# Design review: a minibinder for the Acetomicrobium DUF4351 domain-containing protein

Target sequence: MPEFKYALIDLSLFSDEEIRQKAKGNAFLAASLELMKYVPRQDASSIMGVTDIILLPERDKLTLFWYMIYALDVEEETVWEIVKKLGGEEVMPSLAEKLIKRGKMEGKQTTLIKQLRRKFGLTHWEKEKIRSINDEAKLDAAAEAILDAESKSEVLKMLD

Starting binder sequence: DPWFILIYLAVQSIIENGDITPEMEELYERFEEAAEEYERDGRRDDIDQAELLSLLAQMILEAR

In silico complex, binder last:
């Protein structure tokens, strides 16, 4: 299908001052826009300057820091340094809890991949499908199904 | 998806900040359609994210 041509615009076209002016004193909006500008570029030093976060309520901080953790490809220690610098100490226990849950999910994915590979064999594409599942109930169902499954497709169906 | 949650909240904040012009209303409708498609199929490739970001940037330009 022919695609209508359009200019790709990103947030790097805006200065931090322009972002703050457009946010009209909404610190959460200003911080959100600044993070969406800097996080894709992995620009940790610019992220440390997003001081609008410091005075935000706990829930808003959690939202913004979790986006950082989700999208930054840096050492976990560096992420915690950023969180601490931006006034995030009060939400660190909640962030740690989210990281533990994510690690548990990754562990379930890894175990399922190993079991499926040993019992039936597993393609790279099927491995990536399992890696994309973030639903604990689906992963648990597949782990139980593999015990009685006669085919790989019976197990993979539980992930749909 | 923390990225999607953030961009959606940012768009909602822009809409709530002021009066909606006809141009802003059109951009918001396009954003909602693109966001629905992004979420429906679970696609999270760079092209789909770039489209949502482009719409957000256009809404920022249109914001008074």

The site on this DUF4351 domain-containing protein is mostly helical and largely hydrophobic. Helix 1 of the 64-residue binder runs from the target's aromatic Trp66, Tyr67 and Tyr70, past Met36, to Phe28 and Leu29. Helix 3 covers target Leu8, Ile9, Phe14, Leu33 and Met36, and the binder's backbone near the C-terminus hydrogen-bonds to target Lys22.

All structures and effects on binding here are computed predictions, presumably reasonable guesses but not measurements. Each variant is built on and compared with the parent sequence, meaning the best binder design up to that point.

## The far end of helix 1

The predicted verdict on Asn17 to Val is greatly improved binding. Binder Asn17 hydrogen-bonds to the backbone of target Ala23, whereas Val17 rests against target Asn26, and binder Leu56 gains a contact with target Leu11. A compact nonpolar side chain may fit this edge better than an amide, which must shed water to make its bond. Val17 is carried forward.

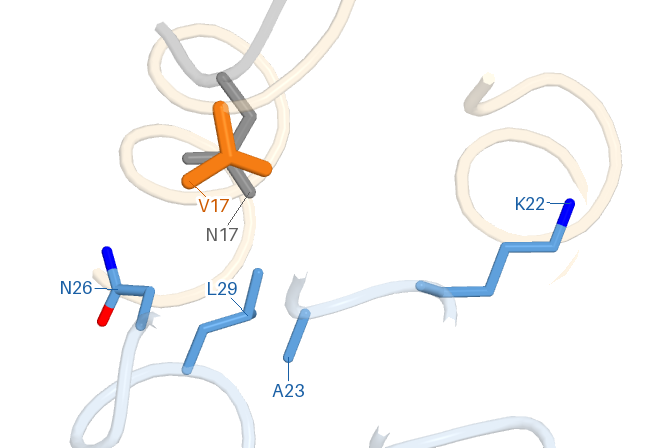
Asn17 to Val, with the old side chain in gray, the new one in orange, and target Lys22, Ala23, Asn26 and Leu29 in blue. Here and below, any dashes link polar atoms that lie close in one sampled model; the text follows the consensus of the predictions, so the two can differ.

## Helix 3, the tail and the Leu29 patch of the target

Relative to the parent sequence, Gln58 to Asp with Ile60 to Tyr makes a far poorer predicted binder. Binder Gln58 has no steady target contact, but Ile60 sits against target Phe14, Lys22 and Leu33. The variant has no reliable placement on the target. Tyrosine may be too bulky for that space, although the new charge at 58 could also contribute.

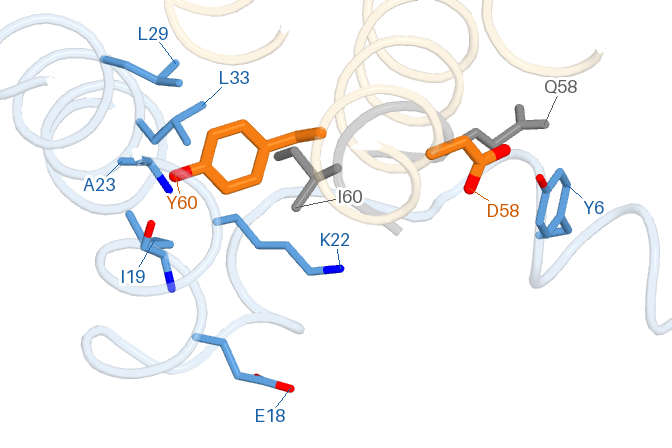
Ile60 to Tyr and Gln58 to Asp, overlaid on the parent's pose, with target residues including Ile19, Lys22 and Leu33.

For Ile14 to Trp with Ala63 to Gln, modelled affinity is far lower than the parent's. Binder Ile14 normally touches target Leu29, while the Ala63 backbone hydrogen-bonds to target Lys22. With both replaced, no convincing complex forms. Glutamine can in principle keep a backbone bond, which casts suspicion on the large indole, but the pair does not separate the two.

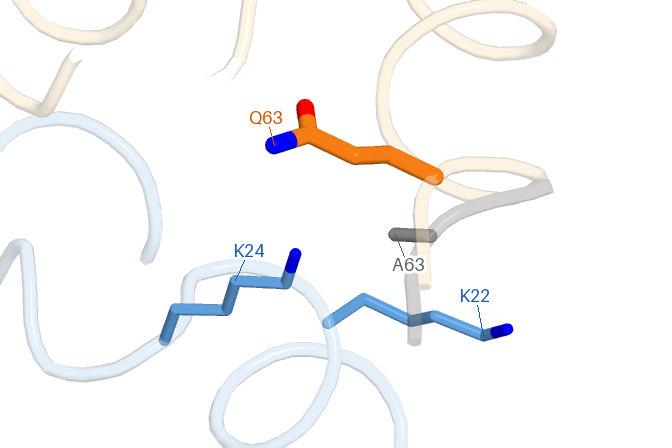
Ala63 to Gln, with target Lys22 and Lys24.

After Ser54 to Trp, the expected affinity is much lower. In the parent sequence, binder Ser54 only grazes target Ala7 and Ile9, yet tryptophan leaves the whole binding mode uncertain. A lightly engaged position is not necessarily a roomy one, and this stretch of the target may lie too close to admit a large ring.

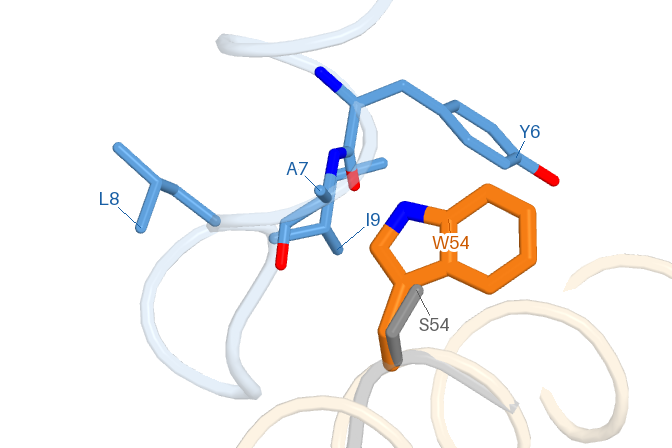
Ser54 to Trp, overlaid on the parent's pose, with target Tyr6, Ala7, Leu8 and Ile9.

Ile14 to Tyr with Gln58 to Asp is predicted to be strongly destabilizing for binding. An aromatic ring replaces the aliphatic contact with target Leu29, an acid appears at a position with no steady partner, and the binder no longer docks with confidence. Crowding at 14 is plausible, as is aspartate weakening helix 3, and neither mutation is tested alone.

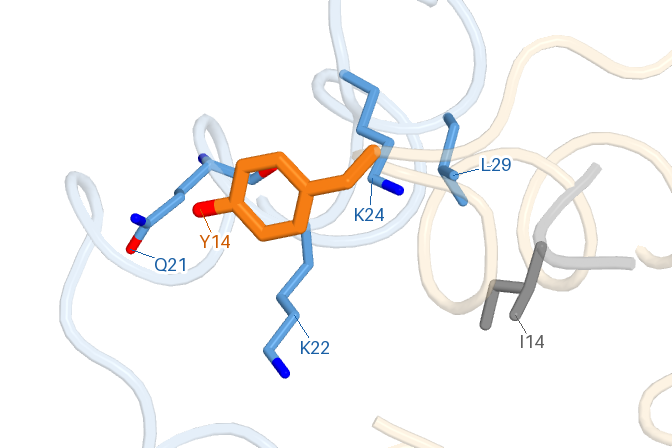
Ile14 to Tyr, overlaid on the parent's pose, with target Gln21, Lys22, Lys24 and Leu29.

The computed verdict on Leu61 to Phe is reduced binding. Binder Leu61 lies against target Phe14. Phe61 gives up that contact and makes a backbone hydrogen bond to target Lys22 instead. Nearby, binder Leu56 loses target Leu11 and binder Ala57 loses target Phe14. The ring appears to unsettle the nonpolar packing along helix 3, at a cost the added bond does not repay. Leu61 stays.

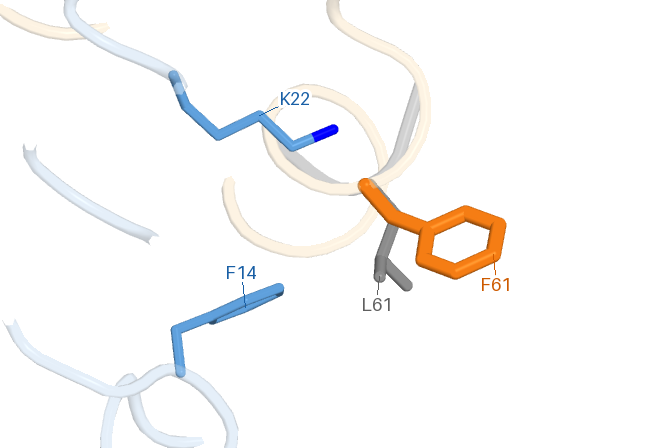
Leu61 to Phe, with target Phe14 and Lys22.

## The central face of helix 1 and its flanking contacts

Leu6 to Phe with Ala57 to Asn makes the design a much poorer predicted binder than its parent. Binder Leu6 nestles among target Ser32, Met36, Leu64 and Tyr67, and binder Ala57 meets target Ile9 and Phe14. The variant finds no dependable position. The ring could overfill the first site, the amide could be unwelcome against the nonpolar second, or both.

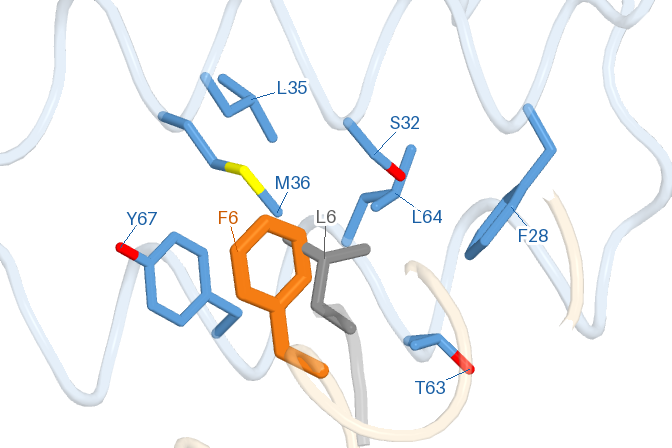
Leu6 to Phe, with target residues including Ser32, Met36, Leu64 and Tyr67.

With Leu9 to Gly, computed affinity is far below the parent's. Binder Leu9 covers target Phe28, and without that side chain the complex is poorly defined. Glycine both removes hydrophobic surface and makes a helix less stable, so the loss may reflect folding as well as the missing contact.

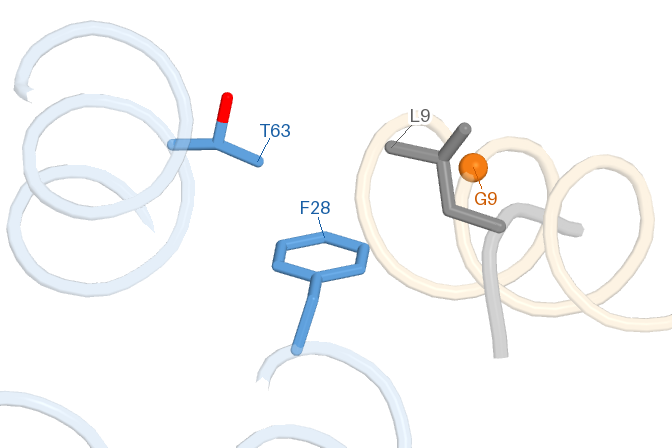
Leu9 to Gly, with target Phe28 and Thr63.

After Ala63 to Pro, predicted affinity falls sharply. Binder Ala63 engages target Lys22 through a backbone hydrogen bond, and the proline variant cannot be placed reliably. Proline restricts backbone angles and lacks an amide hydrogen, so it may keep the tail from taking the shape this contact needs.

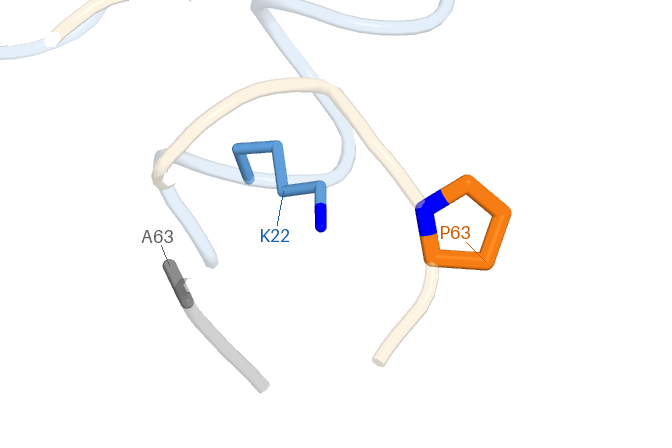
Ala63 to Pro, overlaid on the parent's pose, with target Lys22.

Ile7 to Tyr with Val17 to Asp is modelled as severely destabilizing for binding. In the parent, binder Ile7 touches target Met36 and binder Val17 touches target Asn26. The variant yields no trustworthy arrangement. Aspartate puts a charge where a nonpolar residue was favored over asparagine, but the bulk of tyrosine could account for the result by itself.

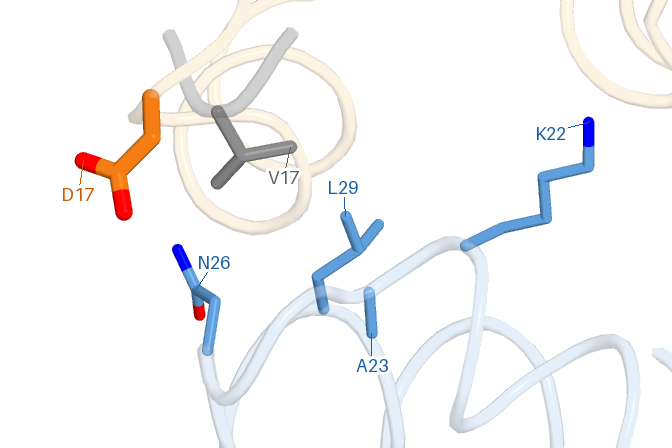
Val17 to Asp, overlaid on the parent's pose, with target Lys22, Ala23, Asn26 and Leu29.

The predicted verdict on Ile14 to Met is greatly reduced binding. The parent's contact with target Leu29 gives way to an unresolved binding mode, even though methionine is hydrophobic and similar in size. That contact hardly explains so large an effect. A preference for isoleucine's compact, branched shape would fit this result and the paired tryptophan and tyrosine variants.

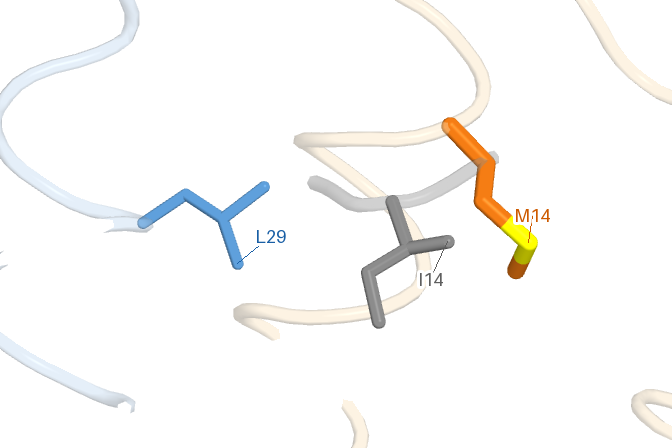
Ile14 to Met, overlaid on the parent's pose, with target Leu29.

Against the parent sequence, Ala10 to Pro with Arg64 to Tyr gives a far weaker modelled binder. Binder Ala10 lightly brushes target Leu29, Ser32, Leu33 and Met36, and the Arg64 backbone hydrogen-bonds to target Lys24. No clear docking survives. Proline in the middle of helix 1 is the likelier cause, since it interrupts helical hydrogen bonding, though an effect from the tail is not excluded.

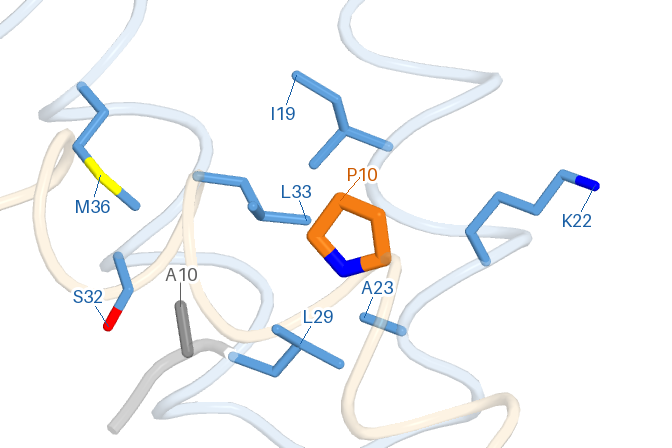
Ala10 to Pro, overlaid on the parent's pose, with target residues including Leu29, Ser32, Leu33 and Met36.

For Leu6 to Ala with Leu53 to Met, expected affinity is much lower. Binder Leu6 fills the space bounded by target Ser32, Met36, Leu64 and Tyr67, while binder Leu53 only skims target Ile9. The variant's position is uncertain. Alanine probably leaves that space underfilled, but methionine might also disturb the binder's own packing.

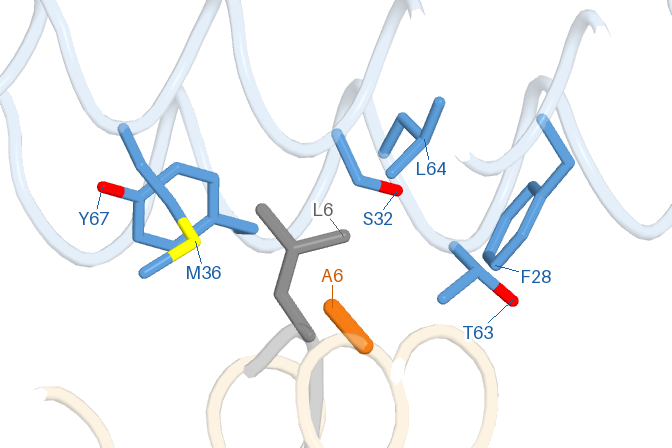
Leu6 to Ala, with target residues including Ser32, Met36, Leu64 and Tyr67.

After Leu6 to His with Ala10 to Pro, computed affinity drops steeply. Both original binder residues face target Ser32 and Met36, and no credible complex emerges once they are replaced. A polar ring enters a mostly nonpolar site while a helix breaker arrives one turn away. Either could be enough, so little can be concluded about histidine alone.

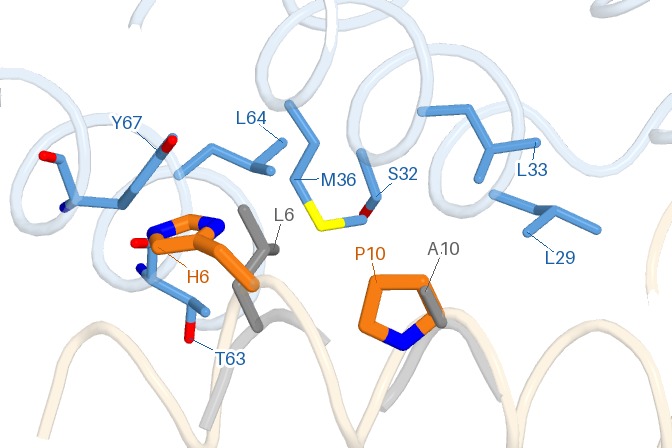
Leu6 to His and Ala10 to Pro, overlaid on the parent's pose, with target residues including Leu29, Ser32, Met36 and Tyr67.

## The contact with target Met36

Ile7 to Gly is predicted to destabilize binding heavily. It deletes the side chain that leans on target Met36, and the binder loses its well-defined placement. As at binder position 9, lost nonpolar contact and a more flexible helix are both reasonable explanations.

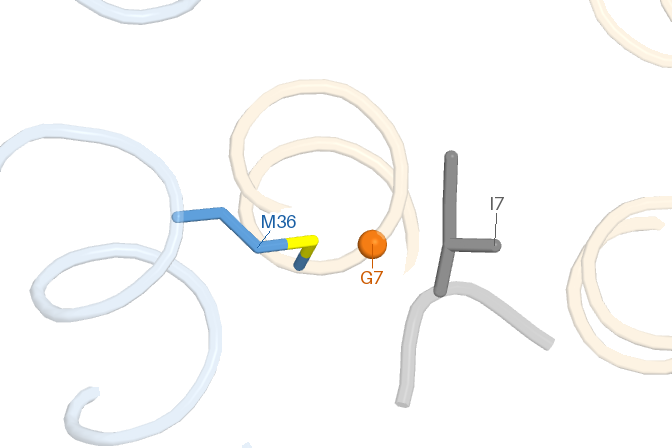
Ile7 to Gly, overlaid on the parent's pose, with target Met36.

The modelled verdict on Ile7 to Tyr alone is greatly reduced binding. Where isoleucine meets target Met36, tyrosine supports no reliable complex. This mutation is therefore sufficient to explain the earlier result with Val17 to Asp, leaving the effect of aspartate unknown. With both glycine and tyrosine disfavored, position 7 seems to need a medium-sized aliphatic side chain.

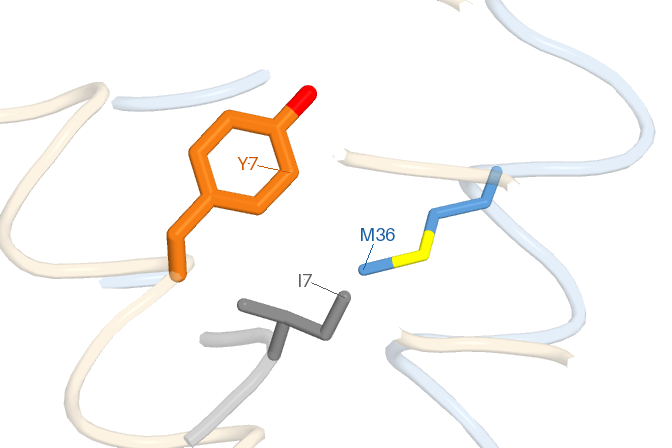
Ile7 to Tyr, with target Met36.

## The rim of helix 3 and the two hydrophobic patches

Relative to the parent sequence, which still differs from the start only by Val17, Ser54 to Asn makes a better predicted binder. The light contacts of binder position 54 shift from target Ala7 and Ile9 to Glu3, Tyr6 and Leu8, and binder Ile60 gains target Leu11. A modest polar side chain may suit this rim where tryptophan does not, perhaps letting helix 3 settle more closely, though such faint contacts explain the gain only in part. Asn54 is carried forward.

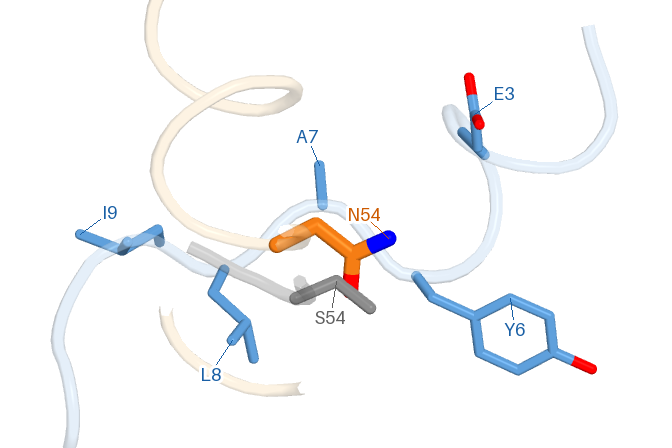
Ser54 to Asn, with target Glu3, Tyr6, Ala7, Leu8 and Ile9.

With Leu6 to Val and Ile60 to Leu, predicted affinity is higher than that of the new parent. Binder Val6 keeps the contacts with target Ser32, Met36, Leu64 and Tyr67. Binder Leu60 keeps target Phe14, Leu33 and the backbone hydrogen bond to Lys22, but no longer presses against Leu11 or Lys22. Binder Ala57 also loses target Phe14. These contacts do not explain the improvement, and neither mutation can be credited separately. Both preserve branched aliphatic character, and both are kept.

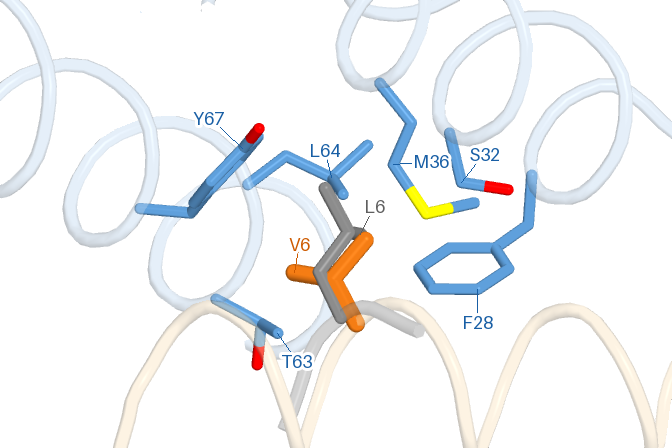
Leu6 to Val, with target residues including Ser32, Met36, Leu64 and Tyr67.

## The whole interface

The best design overall combines Leu6 to Val, Asn17 to Val, Ser54 to Asn and Ile60 to Leu. It is predicted to bind far better than the starting design, with a confidently modelled interface.

Final binder sequence: DPWFIVIYLAVQSIIEVGDITPEMEELYERFEEAAEEYERDGRRDDIDQAELLNLLAQMLLEAR

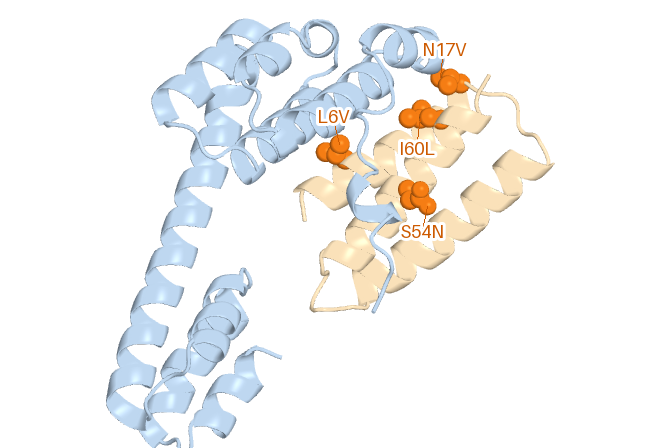
The final complex, with the target in pale blue, the binder in pale orange, and side chains that differ from the start as orange spheres.

On helix 1, the predictions favor a continuous, mostly nonpolar face. Binder Pro2 and Trp3 meet the aromatic patch around target Tyr67, and Ser13 meets target Leu29, although none of these three was varied. The favored side chains are valine or leucine at 6, isoleucine at 7 against target Met36, leucine at 9 against target Phe28, and isoleucine at 14 against target Leu29. Valine at 17, beside target Asn26, gives the largest predicted gain.

On helix 3, they favor leucines at 56, 60 and 61 over target Leu11, Phe14, Leu33 and Met36, with asparagine at 54 resting on target Tyr6. The tail holds target Lys22 and Lys24 through its backbone, so its conformation appears worth preserving.

The predictions argue against introducing aromatic rings at binder positions 7, 54 and 61, glycine at 7 or 9, methionine at 14 and proline at 63. Rings at 6, 14 and 60, alanine at 6, proline at 10 and aspartate at 58 are also suspect, but only on the evidence of paired mutations. Overall, this target is predicted to prefer closely fitted, branched aliphatic side chains on unbroken helices over added bulk.